# Shaping a minibinder against the putative sugar kinase YdjH

The starting design is an 84-residue, three-helix minibinder modeled against YdjH, a putative bacterial sugar kinase.

Target sequence: MSLVVIGTLAYDSVETAHDRRENALGGSAMYFAVAAAPYISPLLVGAVGDDWRDEDTELLAKRGVDLAGLEKVAGGKTFRWGGRYEPDWNTRHTTFTELNVLETFDPKLPANYRDAKFVFLANAHPAVQMQGLSQVEAPIFSVADTMNLWIDIARTDLEALMQKIDGLILNDEEARMLTGEDNLIRAAQKVLTMGPKFVILKKGEHGAFIMGEGLHFSLPAYPVTEVIDPTGAGDSFAGGFMGYCAKAGNHSPETLKKAMLHGTVAASYCVQGFSVEDIGQRTMADYDSRYNDLMQIVSL

Starting design: SKEEEYKEALKRMKELVKYLKDKLDAKGNNTKMVREKRGYLDRLEKALDKFEKDGDYSDPEDLKIFYKLEEMADNAIFFYAQAR

Here is the predicted structure of the unmutated complex.
């Protein structure tokens, strides 16, 4: 069934201990869409400026991403961010920020996106996420992620959004901050009292678990030997998760469990290159192969 | 030096906060989102000023505070970008 993602596109200029990239594709909607594309053509909603490169449109279109919802803002420039990672990966210094089209971002769904059944609301102010969700006429499955910023400054709007979505994806810090619970199982249980039917808690390299809808299922991260760039791993997880659900056409407990593995696989490819350099060339056969390998790693 | 890099990063964060506050003030409105953004930027500015005055870049605990300030500055970019 159709899958819409509402989020951001960016050009990131990043220097690490190992290498550097200038104006590499970034943004939450971009990572999600590239990760989801092997399962189903995602319907991308986002904004870019006049500096948006034709080769990036071609890359996304070739991947199978529907770009009718990609707004090219006349006279504007695409959001740009520059940063430098220190060798220990603990520190990232912002070297420049150019907000550009994101200053006025107000997502608008094309008419043919409004009947989408699967919706992912990528990290944004919860009121913007709600506004995007409200444009989808009759979704059967809606999932959002968030960040510590919105938990801090937009709690009321976040709680209102939580009443309207089926699932919420959080990392461990966000779950503790949102709920006030130190124990992540108690934190997940509390989230389930706040509206969502299920919650996914991401624990980085230690994996993730899902709780709700009669589920309590946990798995480790896929064991990669070298992380090149962790940027976009969370967005890629969401893309693999939602992409599988949309391809299956349901959100049954069995589908959600498999989707957790598919999300983990997508994230594992994402971190093996800068931007989408690795994941962008991965096929459904590659995803299936790593899914099966992950099944062997976690099965008795 | 490493300390000089940290001090320069702190200066850039303070400049970012000032830039974003000026853009909010130029809008001349007082919506809920504008108030949320202003409150966050005020808190960040106070924390940056305090670290500039009292921070010890050789103390691991103070470096944790510094890294948290960088996270807050990065967040300021994202929430500004989400304005409507």

The binder's third helix supplies much of the interface, setting Ile77, Phe78, Phe79 and Tyr80 against target residues that include Thr97, Leu99, Met147, Leu149 and Trp150. Its second helix lies by target His125 and Ile153, while the first touches more sparsely. All structures here are computed, and every verdict on binding is a prediction drawn from a modeled interface, not a measurement.

Each step alters the incumbent, the best design so far, and is compared with it.

## 1. Tyr80 to Phe and Gln82 to Ser

Binder Tyr80, ending helix 3, rests on target Leu99 and Glu103, and Gln82, in the tail beyond, lies against target Ala124 and Trp150. With Phe and Ser in their places, is predicted binding tighter or looser?

Tighter, and both substitutions are kept. Phe80 holds the same partners, while Ser82 only grazes target Phe105 and Val128. Binder Tyr19 now hydrogen-bonds to the backbone of target Leu99, though binder Arg84 loses a salt bridge. Shedding a hydroxyl or shortening residue 82 may ease the fit, but neither can be credited alone.

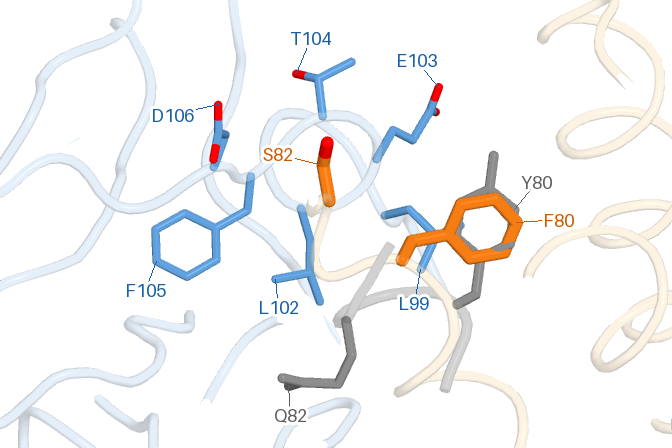
Tyr80 to Phe and Gln82 to Ser near target Leu99, Glu103 and Phe105, with old side chains gray, new ones orange and target residues blue. Only one of the repeated predictions is pictured each time, with dashes for its possible hydrogen bonds; the text counts only contacts that most of the models share.

## 2. Leu10 to Phe

Binder Leu10, in helix 1, has no steady contact with the target. Should Phe here be considered a downgrade?

No, a predicted upgrade, and it is carried forward. Phe10 makes no lasting contact either, so the interface does not explain the gain.

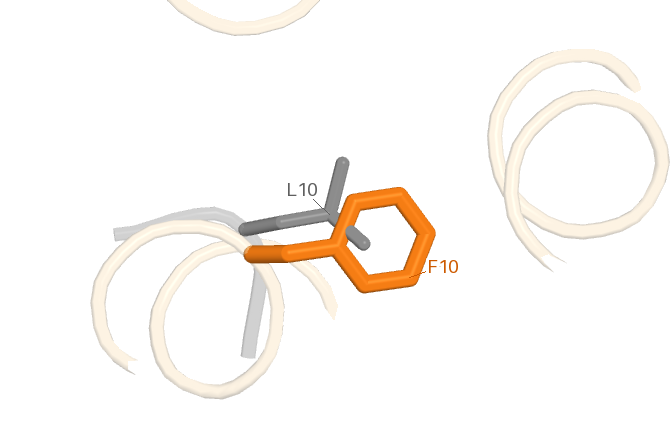
Leu10 to Phe, with no target residue close enough to draw.

## 3. Phe80 to Asn

In the incumbent, binder Phe80 sits against target Leu99, Leu102 and Glu103. How does Asn affect modeled binding?

Negatively, so Phe stays. Asn80 merely brushes the surface, and binder Tyr19 loses its hold on target Leu99. A short polar amide is probably a poor cover for these leucines.

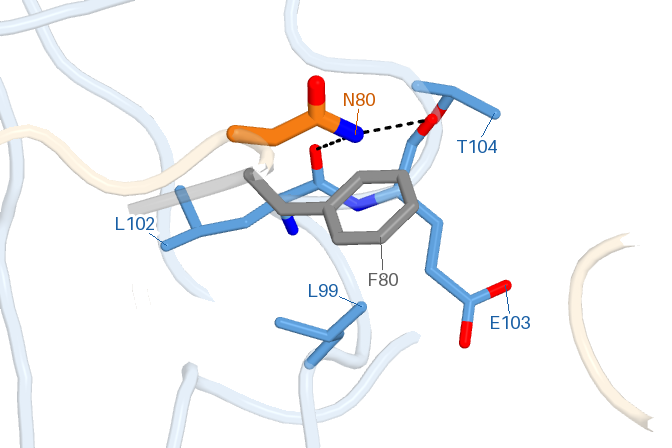
Phe80 to Asn beside target Leu99, Leu102 and Glu103.

## 4. Ile77 to Gln

Binder Ile77, in helix 3, leans on the target's Phe79 and Thr97. Is predicted binding better with Gln, or not?

Not better; it is about the same, and Ile remains. Gln77 hydrogen-bonds to target Trp81, Thr94 and Thr97. These bonds may only repay the lost nonpolar packing and the cost of taking an amide out of water.

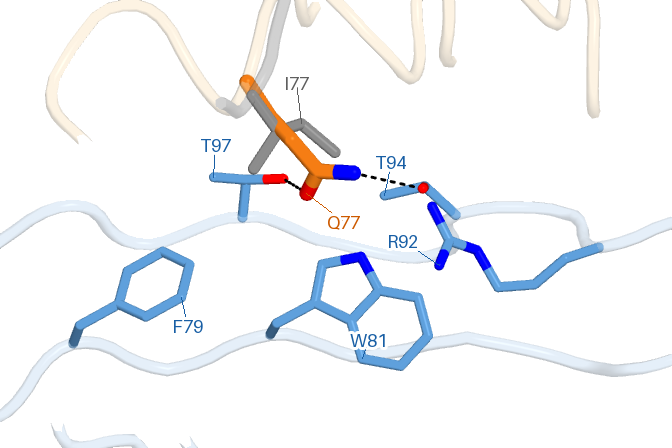
Ile77 to Gln among target Phe79, Trp81, Thr94 and Thr97.

## 5. Ser82 to Pro

As now modeled, binder Ser82 hydrogen-bonds to target Thr8 and Ser28 and touches Asn123. Is predicted affinity gained or reduced with Pro?

Reduced, so Ser is retained. Pro82 rests on target Thr8 without those bonds. Proline has neither a hydroxyl nor a backbone NH, and its ring restricts the chain, any of which could account for the loss.

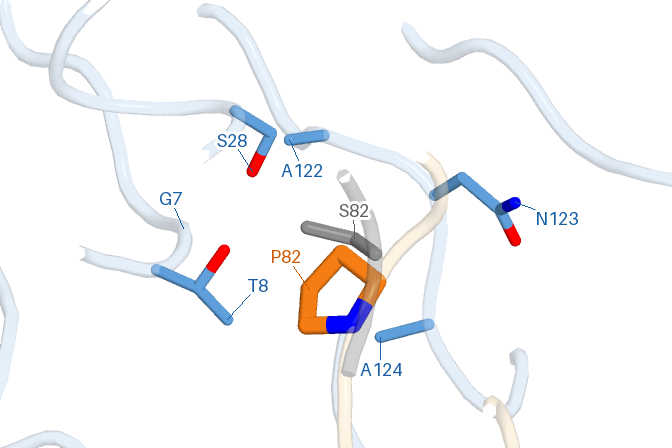
Ser82 to Pro near target Thr8, Ser28 and Asn123.

## 6. Lys37 to Val

Binder Lys37, in helix 2, only skims target His125 and Ile153. Is the Val variant expected to bind more tightly or more loosely?

More loosely, and it is dropped. Val37 has no steady target contact, and neighboring Glu36 stops packing against target Ile153 and Ala154, although binder Arg84 regains its salt bridge to target Asp106. Valine, branched close to the backbone, is a weak helix former and may unsettle this stretch.

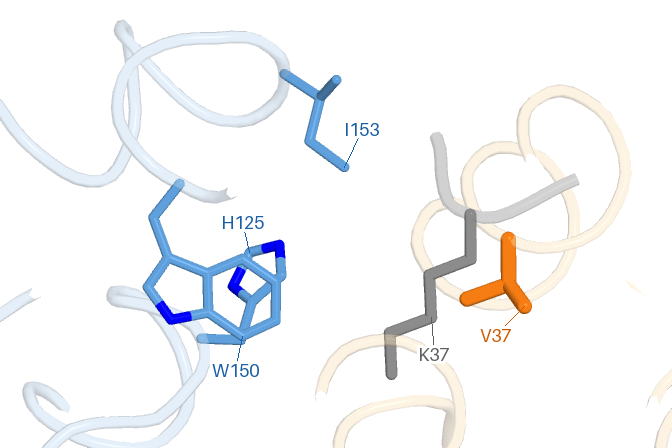
Lys37 to Val near target His125, Trp150 and Ile153.

## 7. Ala9 to Ile

Binder Ala9, in helix 1, has no persistent target contact in the incumbent. Would Ile be a downgrade?

No, it is a computed upgrade and joins the design. Ile9 reaches His93 on a target strand. The added nonpolar surface plausibly outweighs the loss of a salt bridge between binder Asp74 and target Arg92.

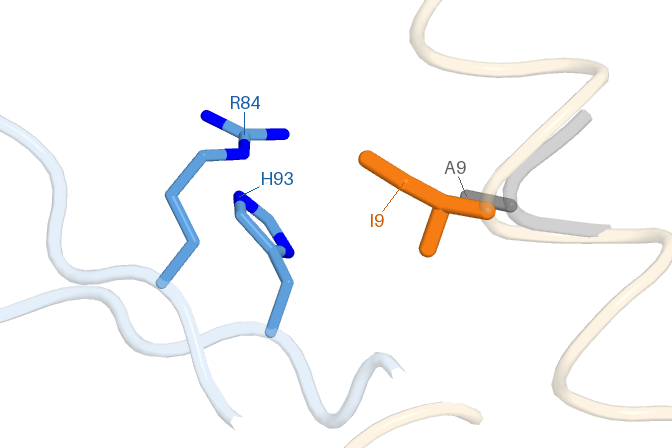
Ala9 to Ile beside target Arg84 and His93.

## 8. Phe79 to Leu

The binder's Phe79, in helix 3, lies against target Leu149, Trp150 and Ile153. How is predicted binding affected by Leu?

It isn't, really, and the incumbent stands. Of the three partners, Leu79 keeps only Leu149, which suggests that the ring's wider reach brings little net benefit.

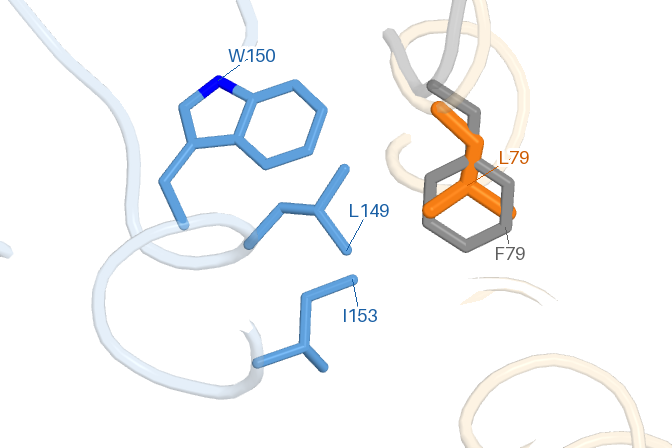
Binder Phe79 to Leu facing target Leu149, Trp150 and Ile153.

## 9. Ile9 to Val

Binder Ile9 rests on target His93. Is modeled binding better with the slightly smaller Val?

No, essentially unchanged, so Ile stays. Val9 touches the same histidine, and either branched side chain seems long enough for the job.

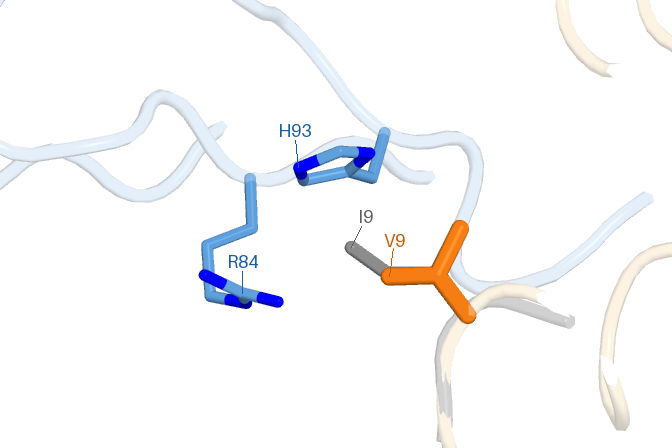
Ile9 to Val beside target Arg84 and His93.

## 10. Glu36 to Gln

Binder Glu36, in helix 2, hydrogen-bonds to target His125 and lies on Ile153 and Ala154, close to the like charge of Asp157. Is predicted affinity gained or reduced with Gln?

Neither, and Glu is kept. Gln36 preserves the bond and the packing, and adds hydrogen bonds to target Asp157 and the Ile153 backbone. Binder Tyr67, however, leaves target Thr91. The changes may cancel, or the repulsion may have cost little.

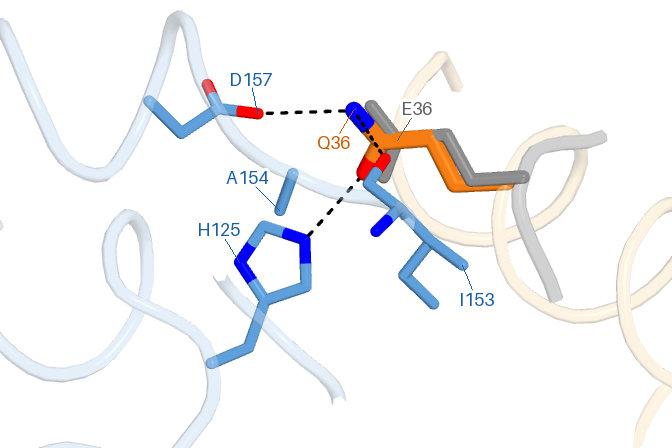
Glu36 to Gln among target His125, Ile153, Ala154 and Asp157.

## 11. Phe79 to Ala

The binder's Phe79 still spans target Leu149, Trp150 and Ile153. Does Ala make for a tighter or a looser predicted complex?

Tighter, and this becomes the incumbent. Ala79 still touches Leu149 and Trp150. Binder Ile77 and Ala81 pick up target Thr94 and Phe79 respectively, and binder Ser82 forms a backbone-to-backbone hydrogen bond with target His125, while binder Leu16, Lys23 and Tyr67 lose packing. A methyl group may let the end of helix 3 settle in a way that neither Phe nor Leu allows.

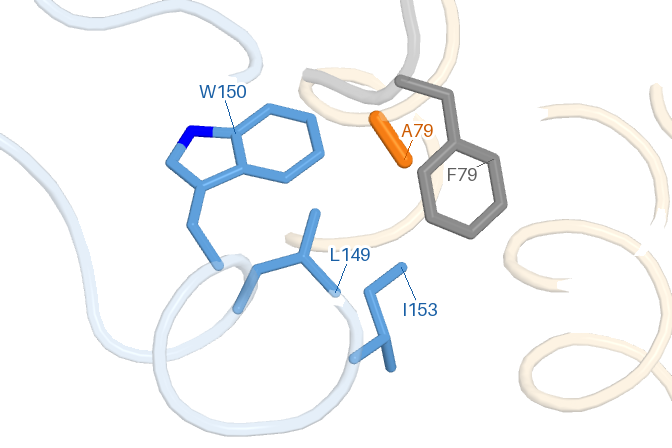
Binder Phe79 to Ala facing target Leu149, Trp150 and Ile153.

## 12. Ala79 to Ile

Binder Ala79 nestles against target Leu149 and Trp150. Should Ile count as a downgrade?

Yes, a predicted downgrade, so Ala remains. Ile79 touches only Leu149, and the backbone bond from binder Ser82 to target His125 disappears. Restoring bulk probably undoes the snugger seating.

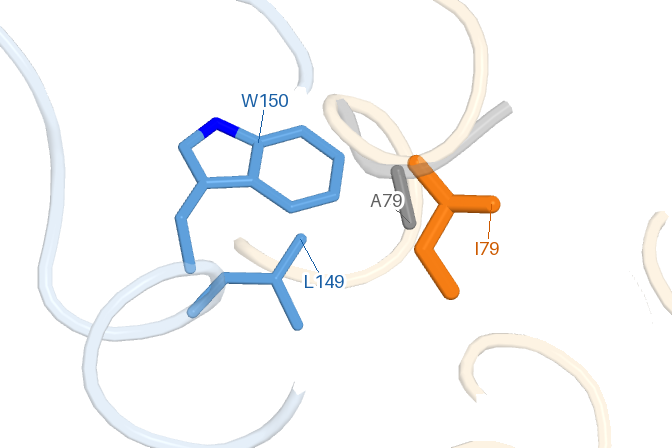
Ala79 to Ile beside target Leu149 and Trp150.

## 13. Arg84 to Gln

Arg84, the binder's C-terminal residue, forms a salt bridge with target Asp106 in the incumbent. How does Gln affect computed binding?

Hardly at all, and Arg stays. Gln84 makes only glancing contact with target Glu103, Phe105 and Asp106. The bridge comes and goes between models, and at a presumably mobile chain end it may be worth little.

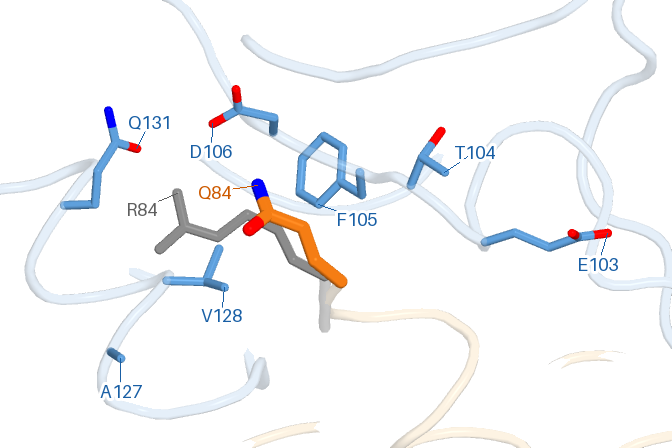
Binder Arg84 to Gln near target Glu103, Phe105 and Asp106.

## 14. Lys2 to Arg

Binder Lys2, at the start of helix 1, scarcely reaches target Glu86. Is predicted binding better with Arg, or not?

Not better, just level, so Lys is retained. Arg2 finds no steady partner. Exchanging one positive side chain for another at the fringe probably changes little.

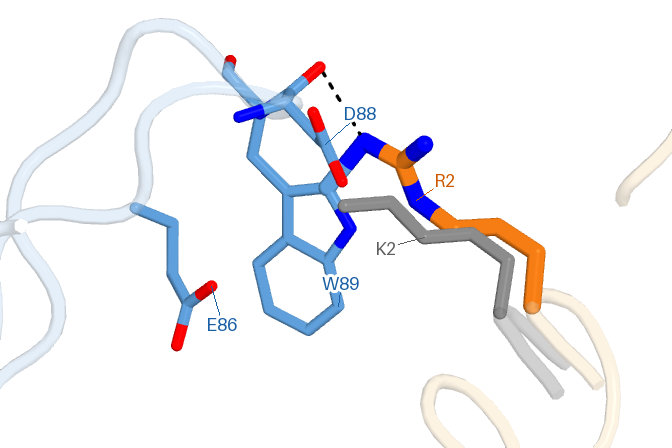
Lys2 to Arg near target Glu86, Asp88 and Trp89.

## 15. Tyr19 to Leu and Ala79 to Lys

Binder Tyr19, in helix 1, packs against target Leu99 and hydrogen-bonds to its backbone, while binder Ala79 meets target Leu149 and Trp150. Is predicted affinity gained or reduced with Leu and Lys in their places?

Greatly reduced, and both are discarded. The variant cannot be placed reliably on the target, so its contacts are unknown. Leu lacks the tyrosine's hydroxyl, and Lys brings length and charge to a nonpolar spot. Either or both could be responsible.

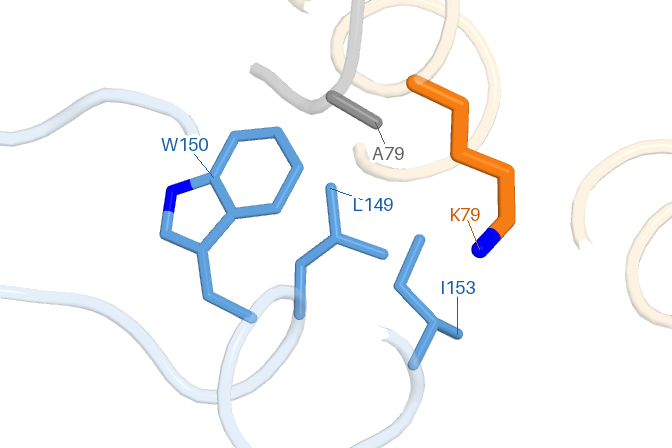
Ala79 to Lys, one of the two substitutions, with target Leu149, Trp150 and Ile153.

## 16. Phe80 to Leu

Binder Phe80 now rests on target Leu99 alone. Is the Leu variant modeled as a tighter or a looser binder?

Looser, so Phe stays. Leu80 still meets target Leu99, and binder Tyr19 picks up target Thr97, but binder Ala79 loses target Trp150. Since Asn also fell short, the size and flat shape of a ring may matter beyond simply being nonpolar.

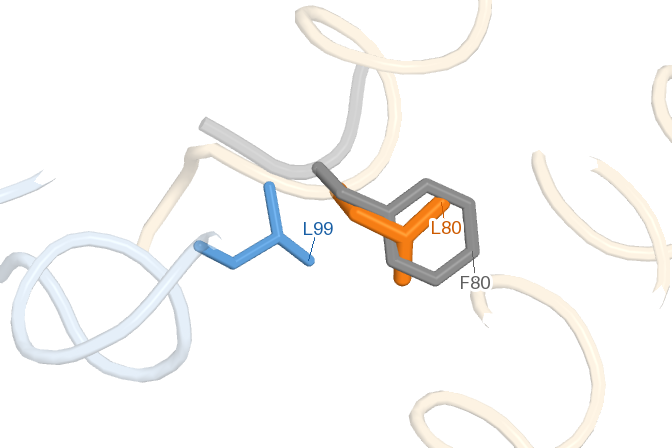
Phe80 to Leu beside target Leu99.

## 17. Tyr40 to Leu

Binder Tyr40, in helix 2, lies across target Leu149 and Ile153. Is Leu a downgrade?

No, a predicted upgrade, and it is kept. Leu40 retains only Ile153, but helix 3 gains packing: Asp74 on target Thr94, Ile77 on target Leu99, and Phe78 on target Phe79. Binder Tyr19 and Leu20 let go of Leu99. The smaller side chain may allow a shift that favors helix 3 over helix 1.

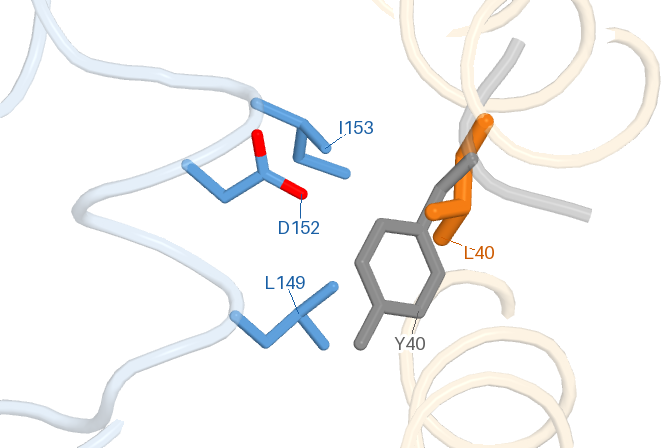
Tyr40 to Leu near target Leu149, Asp152 and Ile153.

## What does this target want from a binder?

The best design overall carries Ile9, Phe10, Leu40, Ala79, Phe80 and Ser82. It is predicted to bind far better than the start, with a confidently modeled interface.

Final design: SKEEEYKEIFKRMKELVKYLKDKLDAKGNNTKMVREKRGLLDRLEKALDKFEKDGDYSDPEDLKIFYKLEEMADNAIFAFASAR

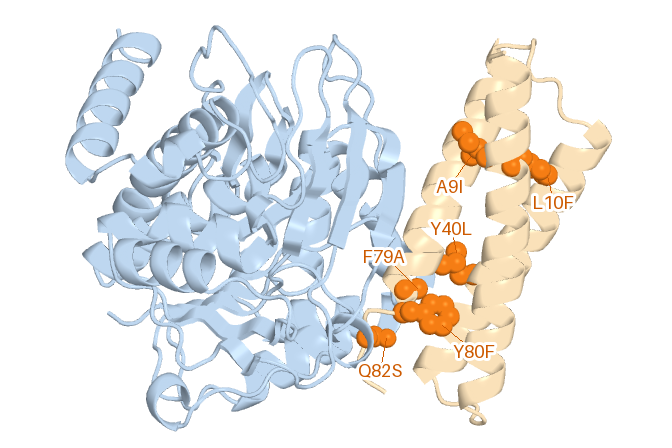
The final complex, with the target pale blue, the binder pale orange and side chains that differ from the start as orange spheres.

In this model, helix 3 carries the nonpolar center. Binder Ile77, Phe78 and Ala81 gather around target Leu99, and Ala79 meets target Leu149, while helix 2 sets Leu40 on target Ile153. Hydrogen bonds link binder Glu71 and Asn75 to target Asn148, Asp74 to target Thr94, and Glu36 to target His125. Binder Lys23, Lys32 and Arg43 pair with target Glu103, Asp157 and Asp152, although these bridges were never tested directly.

The predictions favor modest nonpolar side chains facing the target's Leu149 to Ile153 stretch: Ala at binder position 79 and Leu at 40. They also favor Phe at 80, Ile or Val at 9, Phe at 10 and Ser over Pro at 82, though none of these four shows a steady contact in the final model. Gln is tolerated at 36, 77 and 84, but its extra hydrogen bonds at 36 and 77 bring no predicted gain.

They argue against bulk at 79, Asn or Leu at 80, Pro at 82, Val at 37, and the combination of Leu19 with Lys79.